# Designing a minibinder against UPF0305 protein Mpal_0722

The binder covered a mostly helical surface of Mpal_0722, a UPF0305 protein from Methanomicrobiales, where aliphatic side chains and tyrosines lay among charged residues and adjoining loops. All structures and binding effects described here were computed, not measured.

Target sequence: MNGSDLLLRIQSDLEEISGYTSRIAVEIPLRSEEPSTIISRLAVYNYQTYLEIRSLSGIAPDFEIDEKRLGQMYSVLAHYLDRYAPGNEDLHCYVTAISIYLTFIAHKPLHPPGSFSEEIQIVRRGSLYYCSGRRKFIRDNPSLCRFCVCQPA

Starting binder, 91 residues: MSLMKKEMRKLIREYVENGDPGLLFVVSQADDDTQKKLRKLLKKLKKLYKKGDASDKELEKLMKKVAKLLRPMYKMYFDMYNFDDDDDDDD

Computed backbone of the complex, before any changes:
Amino acid sequence: MNGSDLLLRIQSDLEEISGYTSRIAVEIPLRSEEPSTIISRLAVYNYQTYLEIRSLSGIAPDFEIDEKRLGQMYSVLAHYLDRYAPGNEDLHCYVTAISIYLTFIAHKPLHPPGSFSEEIQIVRRGSLYYCSGRRKFIRDNPSLCRFCVCQPA
Amino acid sequence: MSLMKKEMRKLIREYVENGDPGLLFVVSQADDDTQKKLRKLLKKLKKLYKKGDASDKELEKLMKKVAKLLRPMYKMYFDMYNFDDDDDDDD
Repeated sequence: MNGSDLLLRIQSDLEEISGYTSRIAVEIPLRSEEPSTIISRLAVYNYQTYLEIRSLSGIAPDFEIDEKRLGQMYSVLAHYLDRYAPGNEDLHCYVTAISIYLTFIAHKPLHPPGSFSEEIQIVRRGSLYYCSGRRKFIRDNPSLCRFCVCQPA
Repeated sequence: MSLMKKEMRKLIREYVENGDPGLLFVVSQADDDTQKKLRKLLKKLKKLYKKGDASDKELEKLMKKVAKLLRPMYKMYFDMYNFDDDDDDDD
């Protein structure tokens, strides 16, 4: 499949959970300061990514998606979501769509850029992202980091 | 104390003490039953904090209940995103 096909699928999936995302929107932090915790920063980043996906025309650059790697990423996402959030189908859809978009379409990190934690710092240099948390990467890493676009820092 | 437990306590404290809505944004992602339980507990915790006469023991008890309900979502994100989780847990 090409990038536009995948983007349209992602947009369609997210449209089906608009009730859930409207609930999240009510709680979005409306303050001038950055969220201070790892999870709140991730939640804001994911919601900002959701808004970005909604703003797109459904046309992405005409490039081929690595379907083997895509299938592998879907499997890892399902593993964590089924284990820790069983039955929360809206969260499954939300996290999956955002993660796949960031990786295969936007080519952006799975963590927000910047000083995310004491041990994870993500720096952009031109079109590339470098992550300090990826010192020992990682064919065998069970997490989403094995799919993340960041280079080792 | 593990990074995950430190982060959960910080997030809860910032909501209770400073009115930081970041916690509610995380809560809104939970399933309906869990969210309902969390919102009830958070109302109680914030009310006790505002009174100023609640014991540290009462506050800690409610914070532990909130953390217990948040823990699956926190654990998911920490495992999924490969955050360093020091399991040196003294609770």

Each round applied mutations to the current lead, the best design up to that point. Target residues are marked as such; all others belong to the binder.

## The tail and the polar contacts

Round 1 changed R to K at position 39 and F to G at position 83, and the variant was predicted to bind worse. R39, in helix 3, had formed a salt bridge with target E27, which the shorter lysine did not keep. F83, in the tail after helix 4, had nestled against target I38, H111, F116 and I120, whereas glycine only grazed target S143. Either the lost charge pair or the lost hydrophobic bulk could explain the drop, and both mutations were discarded.

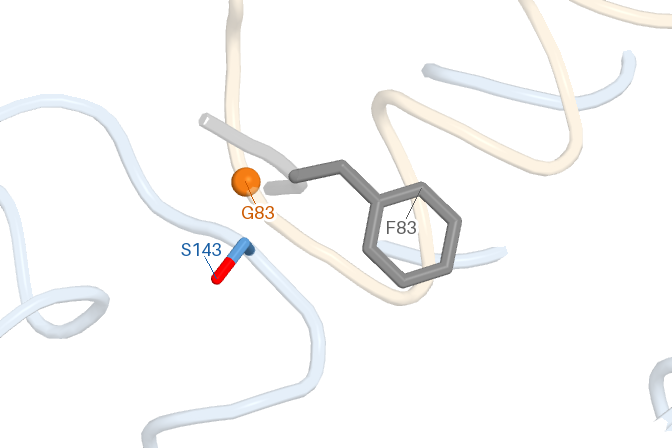
F to G at position 83 near target S143, with the old binder overlaid on the new pose, the old side chain gray, the new residue orange and the target blue. In every panel, a dashed line is a polar contact in that particular model; the text goes by what most predictions agree on, which may be fewer bonds.

Round 2 changed D to E at both positions 31 and 79, and came out ahead in the prediction. In the loop after helix 2, E31 rested against target N88, which D31 had hardly reached. In helix 4, E79 kept the aspartate's contacts with target Y80 and Y84, including the hydrogen bond to the latter. Nearby M76 gained contact with target Y80, although E14 lost a hydrogen bond to target S36. Longer reach at the same charge may have helped at either site. This variant became the current lead.

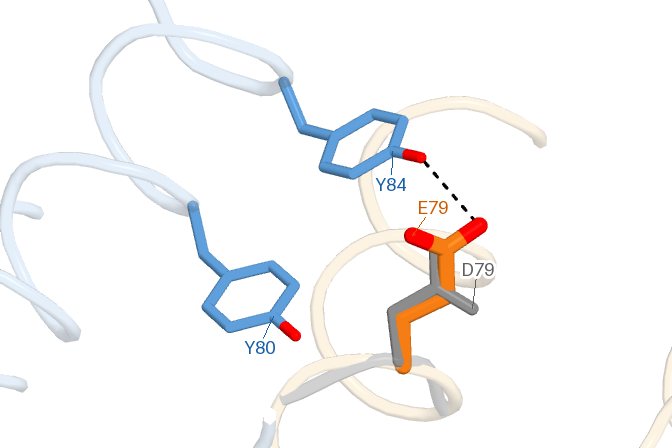
D to E at position 79, beside target Y80 and Y84.

Round 3, K to R at position 10 and K to L at position 75, scored far below the current lead and was dropped. K10, in helix 1, had lain against target S36 and T37 and hydrogen-bonded to the serine's backbone; arginine merely brushed that serine. L75 still touched target Y84, but M76 lost target Y80 and F83 lost target H111. Arginine's broader head may have fitted this target loop poorly, though the leucine could also have contributed.

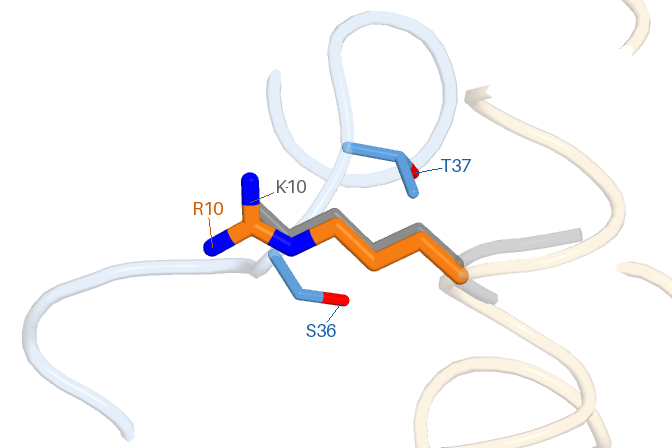
K to R at position 10, with target S36 and T37.

Round 4 changed A to L at position 30 and N to G at position 82, leaving predicted binding about the same. The backbones of loop residue L30 and of S28 gained hydrogen bonds to target R23. In the tail, N82 had sat against target F137, S143 and C145, while glycine kept only faint contact with the last two. Gains and losses may have cancelled, and the current lead stood.

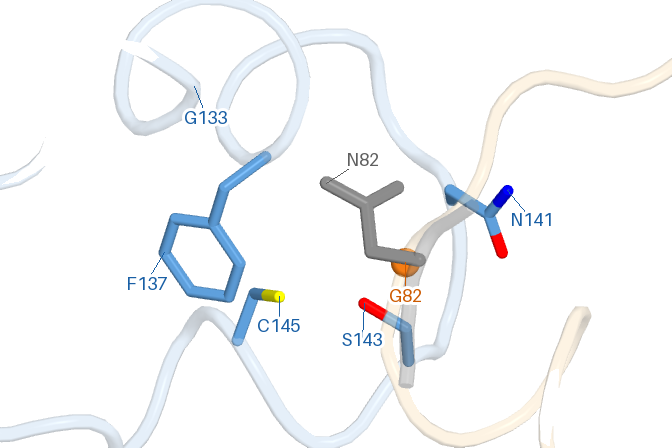
N to G at position 82, near target F137, S143 and C145.

## Helices 2 and 4 on the hydrophobic face

In round 5, P to K at position 21 and Y to F at position 81 gave a poorer predicted binder, which was set aside. P21, early in helix 2, had leaned on target P29; lysine only skimmed target E27. F81 retained the tyrosine's contacts with target L42, L110, H111 and L144, but its backbone no longer hydrogen-bonded to the histidine. Losing the proline contact or subtly reseating the ring could each have been costly.

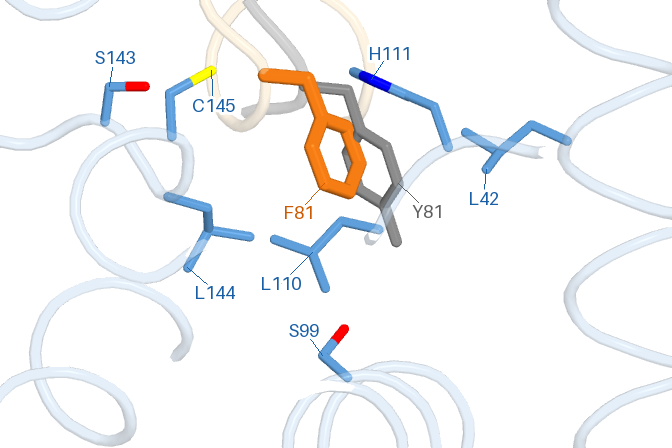
Y to F at position 81, among target L42, L110, H111 and L144.

Round 6 changed Q to D at position 29 and E to I at position 31, and came out far behind in the prediction. Q29 had touched target I24 while its backbone hydrogen-bonded to target Y20 and N88; E31 had also met that asparagine. The variant could not be placed reliably on the target, so no new contacts explain the result. A negative charge near the target's nonpolar I24 was one plausible liability. Neither mutation was kept.

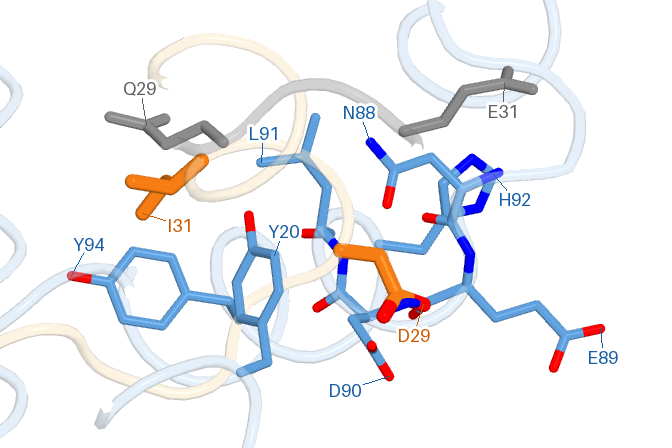
Q to D at position 29 and E to I at position 31, overlaid on the earlier design's pose near target Y20, N88 and L91.

Round 7, L to D at position 24 and F to L at position 78, was predicted to weaken binding greatly and was rejected. L24 had lain against target E27. Aspartate made no lasting contact, and R39 lost its salt bridge to that glutamate, although S28 gained a hydrogen bond to it. Repulsion between the acids may have disturbed the site. Meanwhile, the smaller side chain at position 78 moved from target I39 to target I38, a second possible cost.

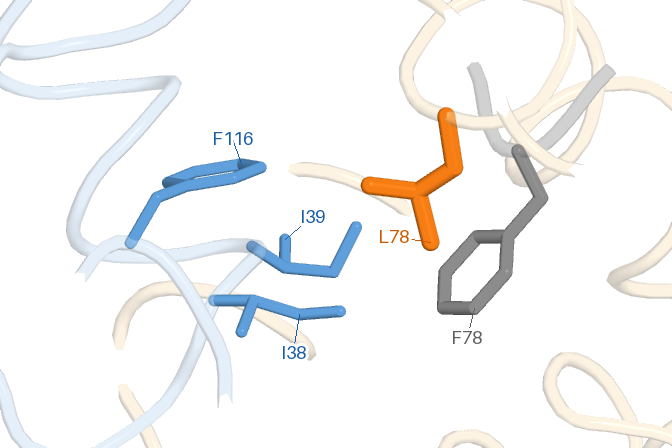
F to L at position 78, with target I38, I39 and F116.

Round 8 changed G to Y at position 22 and A to L at position 30, and scored far above the current lead. G22, in helix 2, had made no stable contact. Tyrosine spread across target P29, E34, P35, S40 and V44 and hydrogen-bonded to the backbone of target E33. An aromatic ring with a polar tip suits such a mix of prolines, valine and exposed backbone. L30, like the alanine, scarcely met target N88, so the tyrosine was the likelier cause, though it was not tested alone. Both mutations were carried forward.

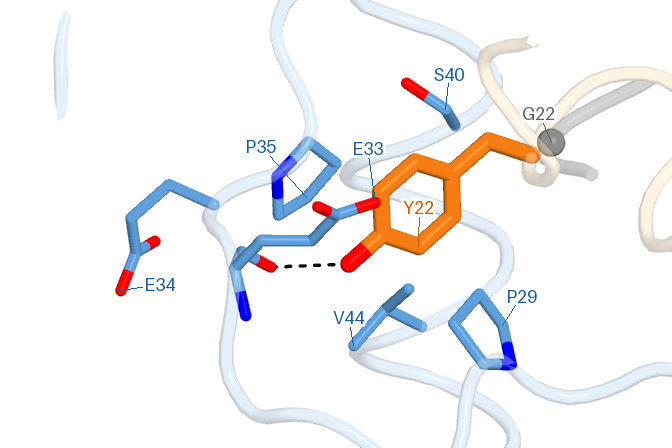
G to Y at position 22, among target P29, E33, E34, P35, S40 and V44.

Round 9, E to Q at position 7 and E to D at position 31, scored about level with the current lead, which stayed. In helix 1, Q7 reproduced the glutamate's contacts with target T37 and I38, including the hydrogen bond to the latter's backbone, suggesting that charge was unnecessary there. Either acid at position 31 now only grazed target N88.

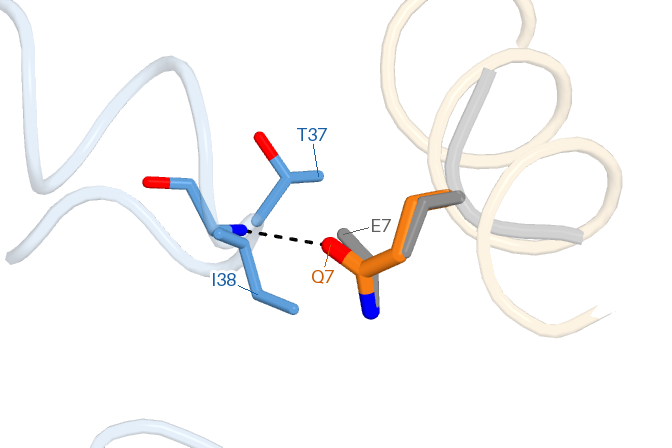
E to Q at position 7, beside target T37 and I38.

Round 10 changed Y to N at position 77 and E to Q at position 79; the variant was predicted to bind far worse and was discarded. N77 still reached target I39 and L42, but offered these nonpolar residues a small polar amide in place of a ring. Q79 lost both contact and hydrogen bond with target Y84, and neighbouring M80 lost its backbone pairing with target L144. Together, the mutations seemed to loosen the end of helix 4.

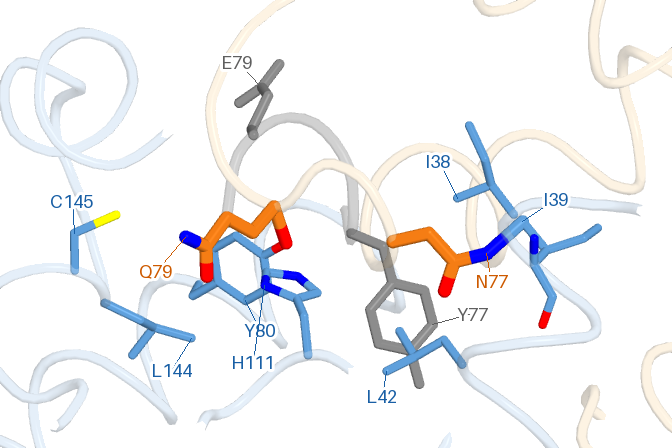
Y to N at position 77 and E to Q at position 79, with target I39, L42, Y80 and L144.

In round 11, V to W at position 26 and Y to I at position 81 produced a much poorer predicted binder. Tryptophan kept the valine's contact with target I39, adding a hydrogen bond to its backbone and contact with target A43. I81 left the tyrosine's pocket and touched only target C145. The binder shifted, and Y22 lost its hydrogen bond to target E33. Crowding at position 26, the vacated pocket, or both may have displaced it. The current lead was retained.

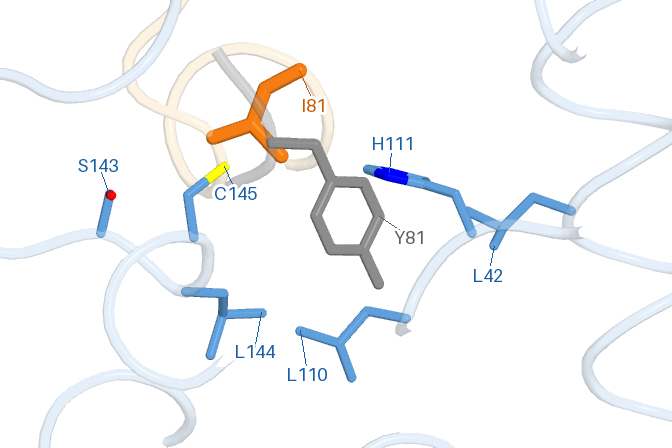
Y to I at position 81, near target L42, L110, H111, L144 and C145.

## The end of helix 2 and the tail

Round 12 changed Q to L at position 29 and D to P at position 84, with little effect on predicted binding. Leucine preserved the contact with target I24 and the hydrogen bonds to target Y20 and N88, which came from the binder's backbone and so needed no side-chain amide. P84 gained contact with target E119, while N82 lost a hydrogen bond to target S143. Neither mutation was adopted.

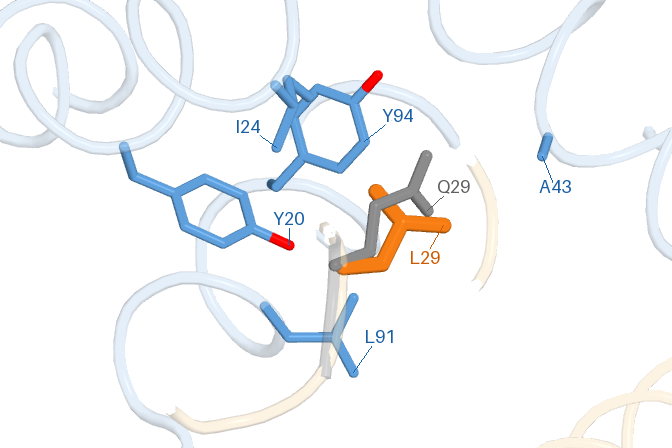
Q to L at position 29, with target Y20, I24 and L91.

Round 13 paired Q to L at position 29 with F to I at position 83, and came out roughly even in the prediction, so the current lead remained. L29 behaved as before. I83 held target I38 and F116 but gave up target H111 and I120, while D20 gained a salt bridge to target R31. A smaller hydrophobic side chain appeared adequate at position 83.

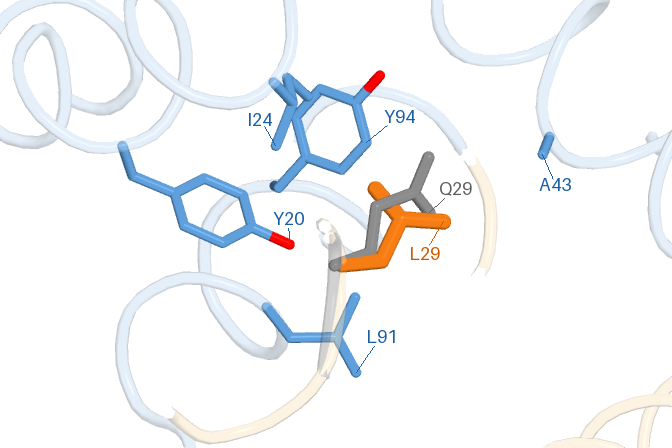
Q to L at position 29, near target Y20, I24, A43 and Y94.

Round 14, E to Q at position 7 and F to I at position 83, was predicted to bind about as well as the current lead and was not kept. Q7 again matched the glutamate's contacts. I83 touched only target F116, suggesting that some of the phenylalanine's contacts were dispensable.

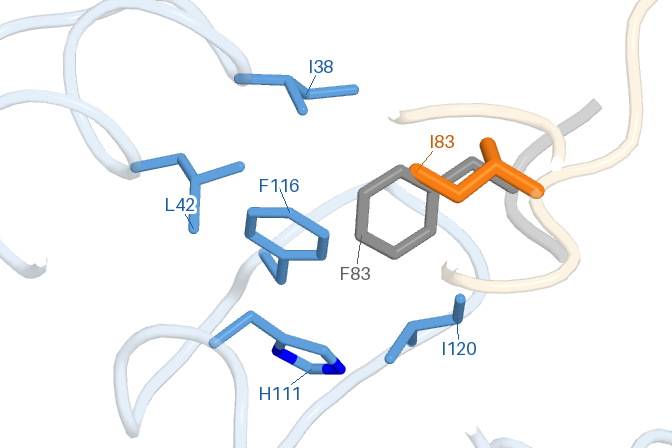
F to I at position 83, among target I38, H111, F116 and I120.

Round 15 changed M to Q at position 63 and D to P at position 84, and scored about the same as the current lead without replacing it. Position 63, in helix 4, made no lasting target contact with either side chain. Proline only brushed target S117, E119 and I120, consistent with a peripheral role. F78 lost contact with target I39 at no evident net cost.

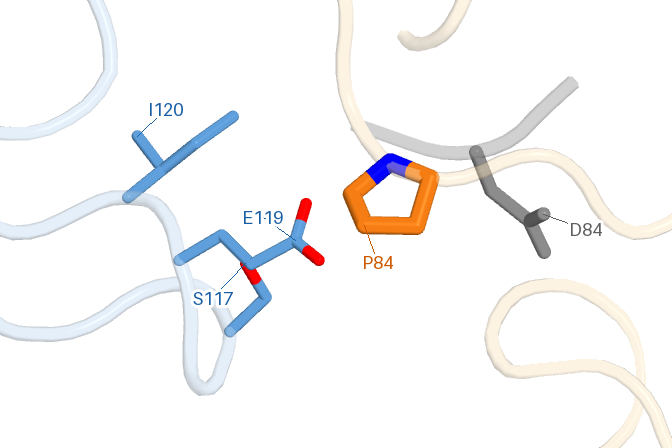
D to P at position 84, near target S117, E119 and I120.

## The whole interface

The best design came from round 8 and was predicted to bind far better than the start. It carried G to Y at position 22, A to L at position 30, and D to E at positions 31 and 79.

Final binder: MSLMKKEMRKLIREYVENGDPYLLFVVSQLEDDTQKKLRKLLKKLKKLYKKGDASDKELEKLMKKVAKLLRPMYKMYFEMYNFDDDDDDDD

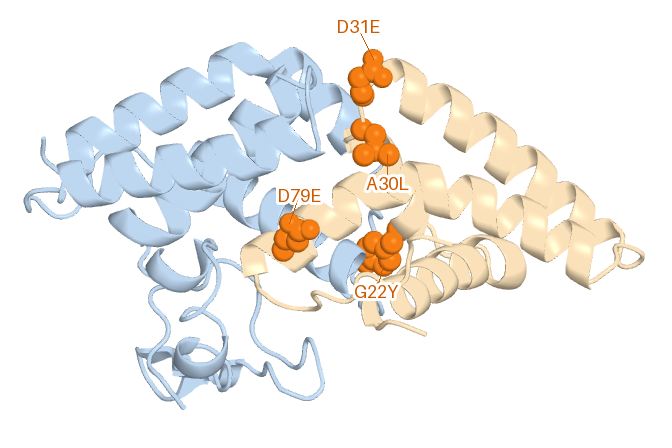
The final complex, with the target pale blue, the binder pale orange and side chains that differ from the start as orange spheres.

Because mutations came in pairs, preferences at single positions remain inferences. On helix 2, the predictions favored tyrosine at position 22, against target P29 and P35, alongside P21 and a compact V26. F25, never varied, covered target I24, I28, A43, V44 and Y47. On helix 4, they favored aromatic Y77, F78 and Y81 over the patch around target I39, L42 and L144, with glutamate at position 79 facing target Y84. The favored polar contacts included K10 at the target's S36 backbone and R39 opposite target E27.

The predictions tolerated glutamine at position 7, leucine at 29, isoleucine at 83 and proline at 84. They disfavored designs with aspartate at 24 or 29, tryptophan at 26, isoleucine at 31, leucine at 75, glycine at 83, smaller replacements for those helix 4 aromatics, or swaps between lysine and arginine at 10 and 39.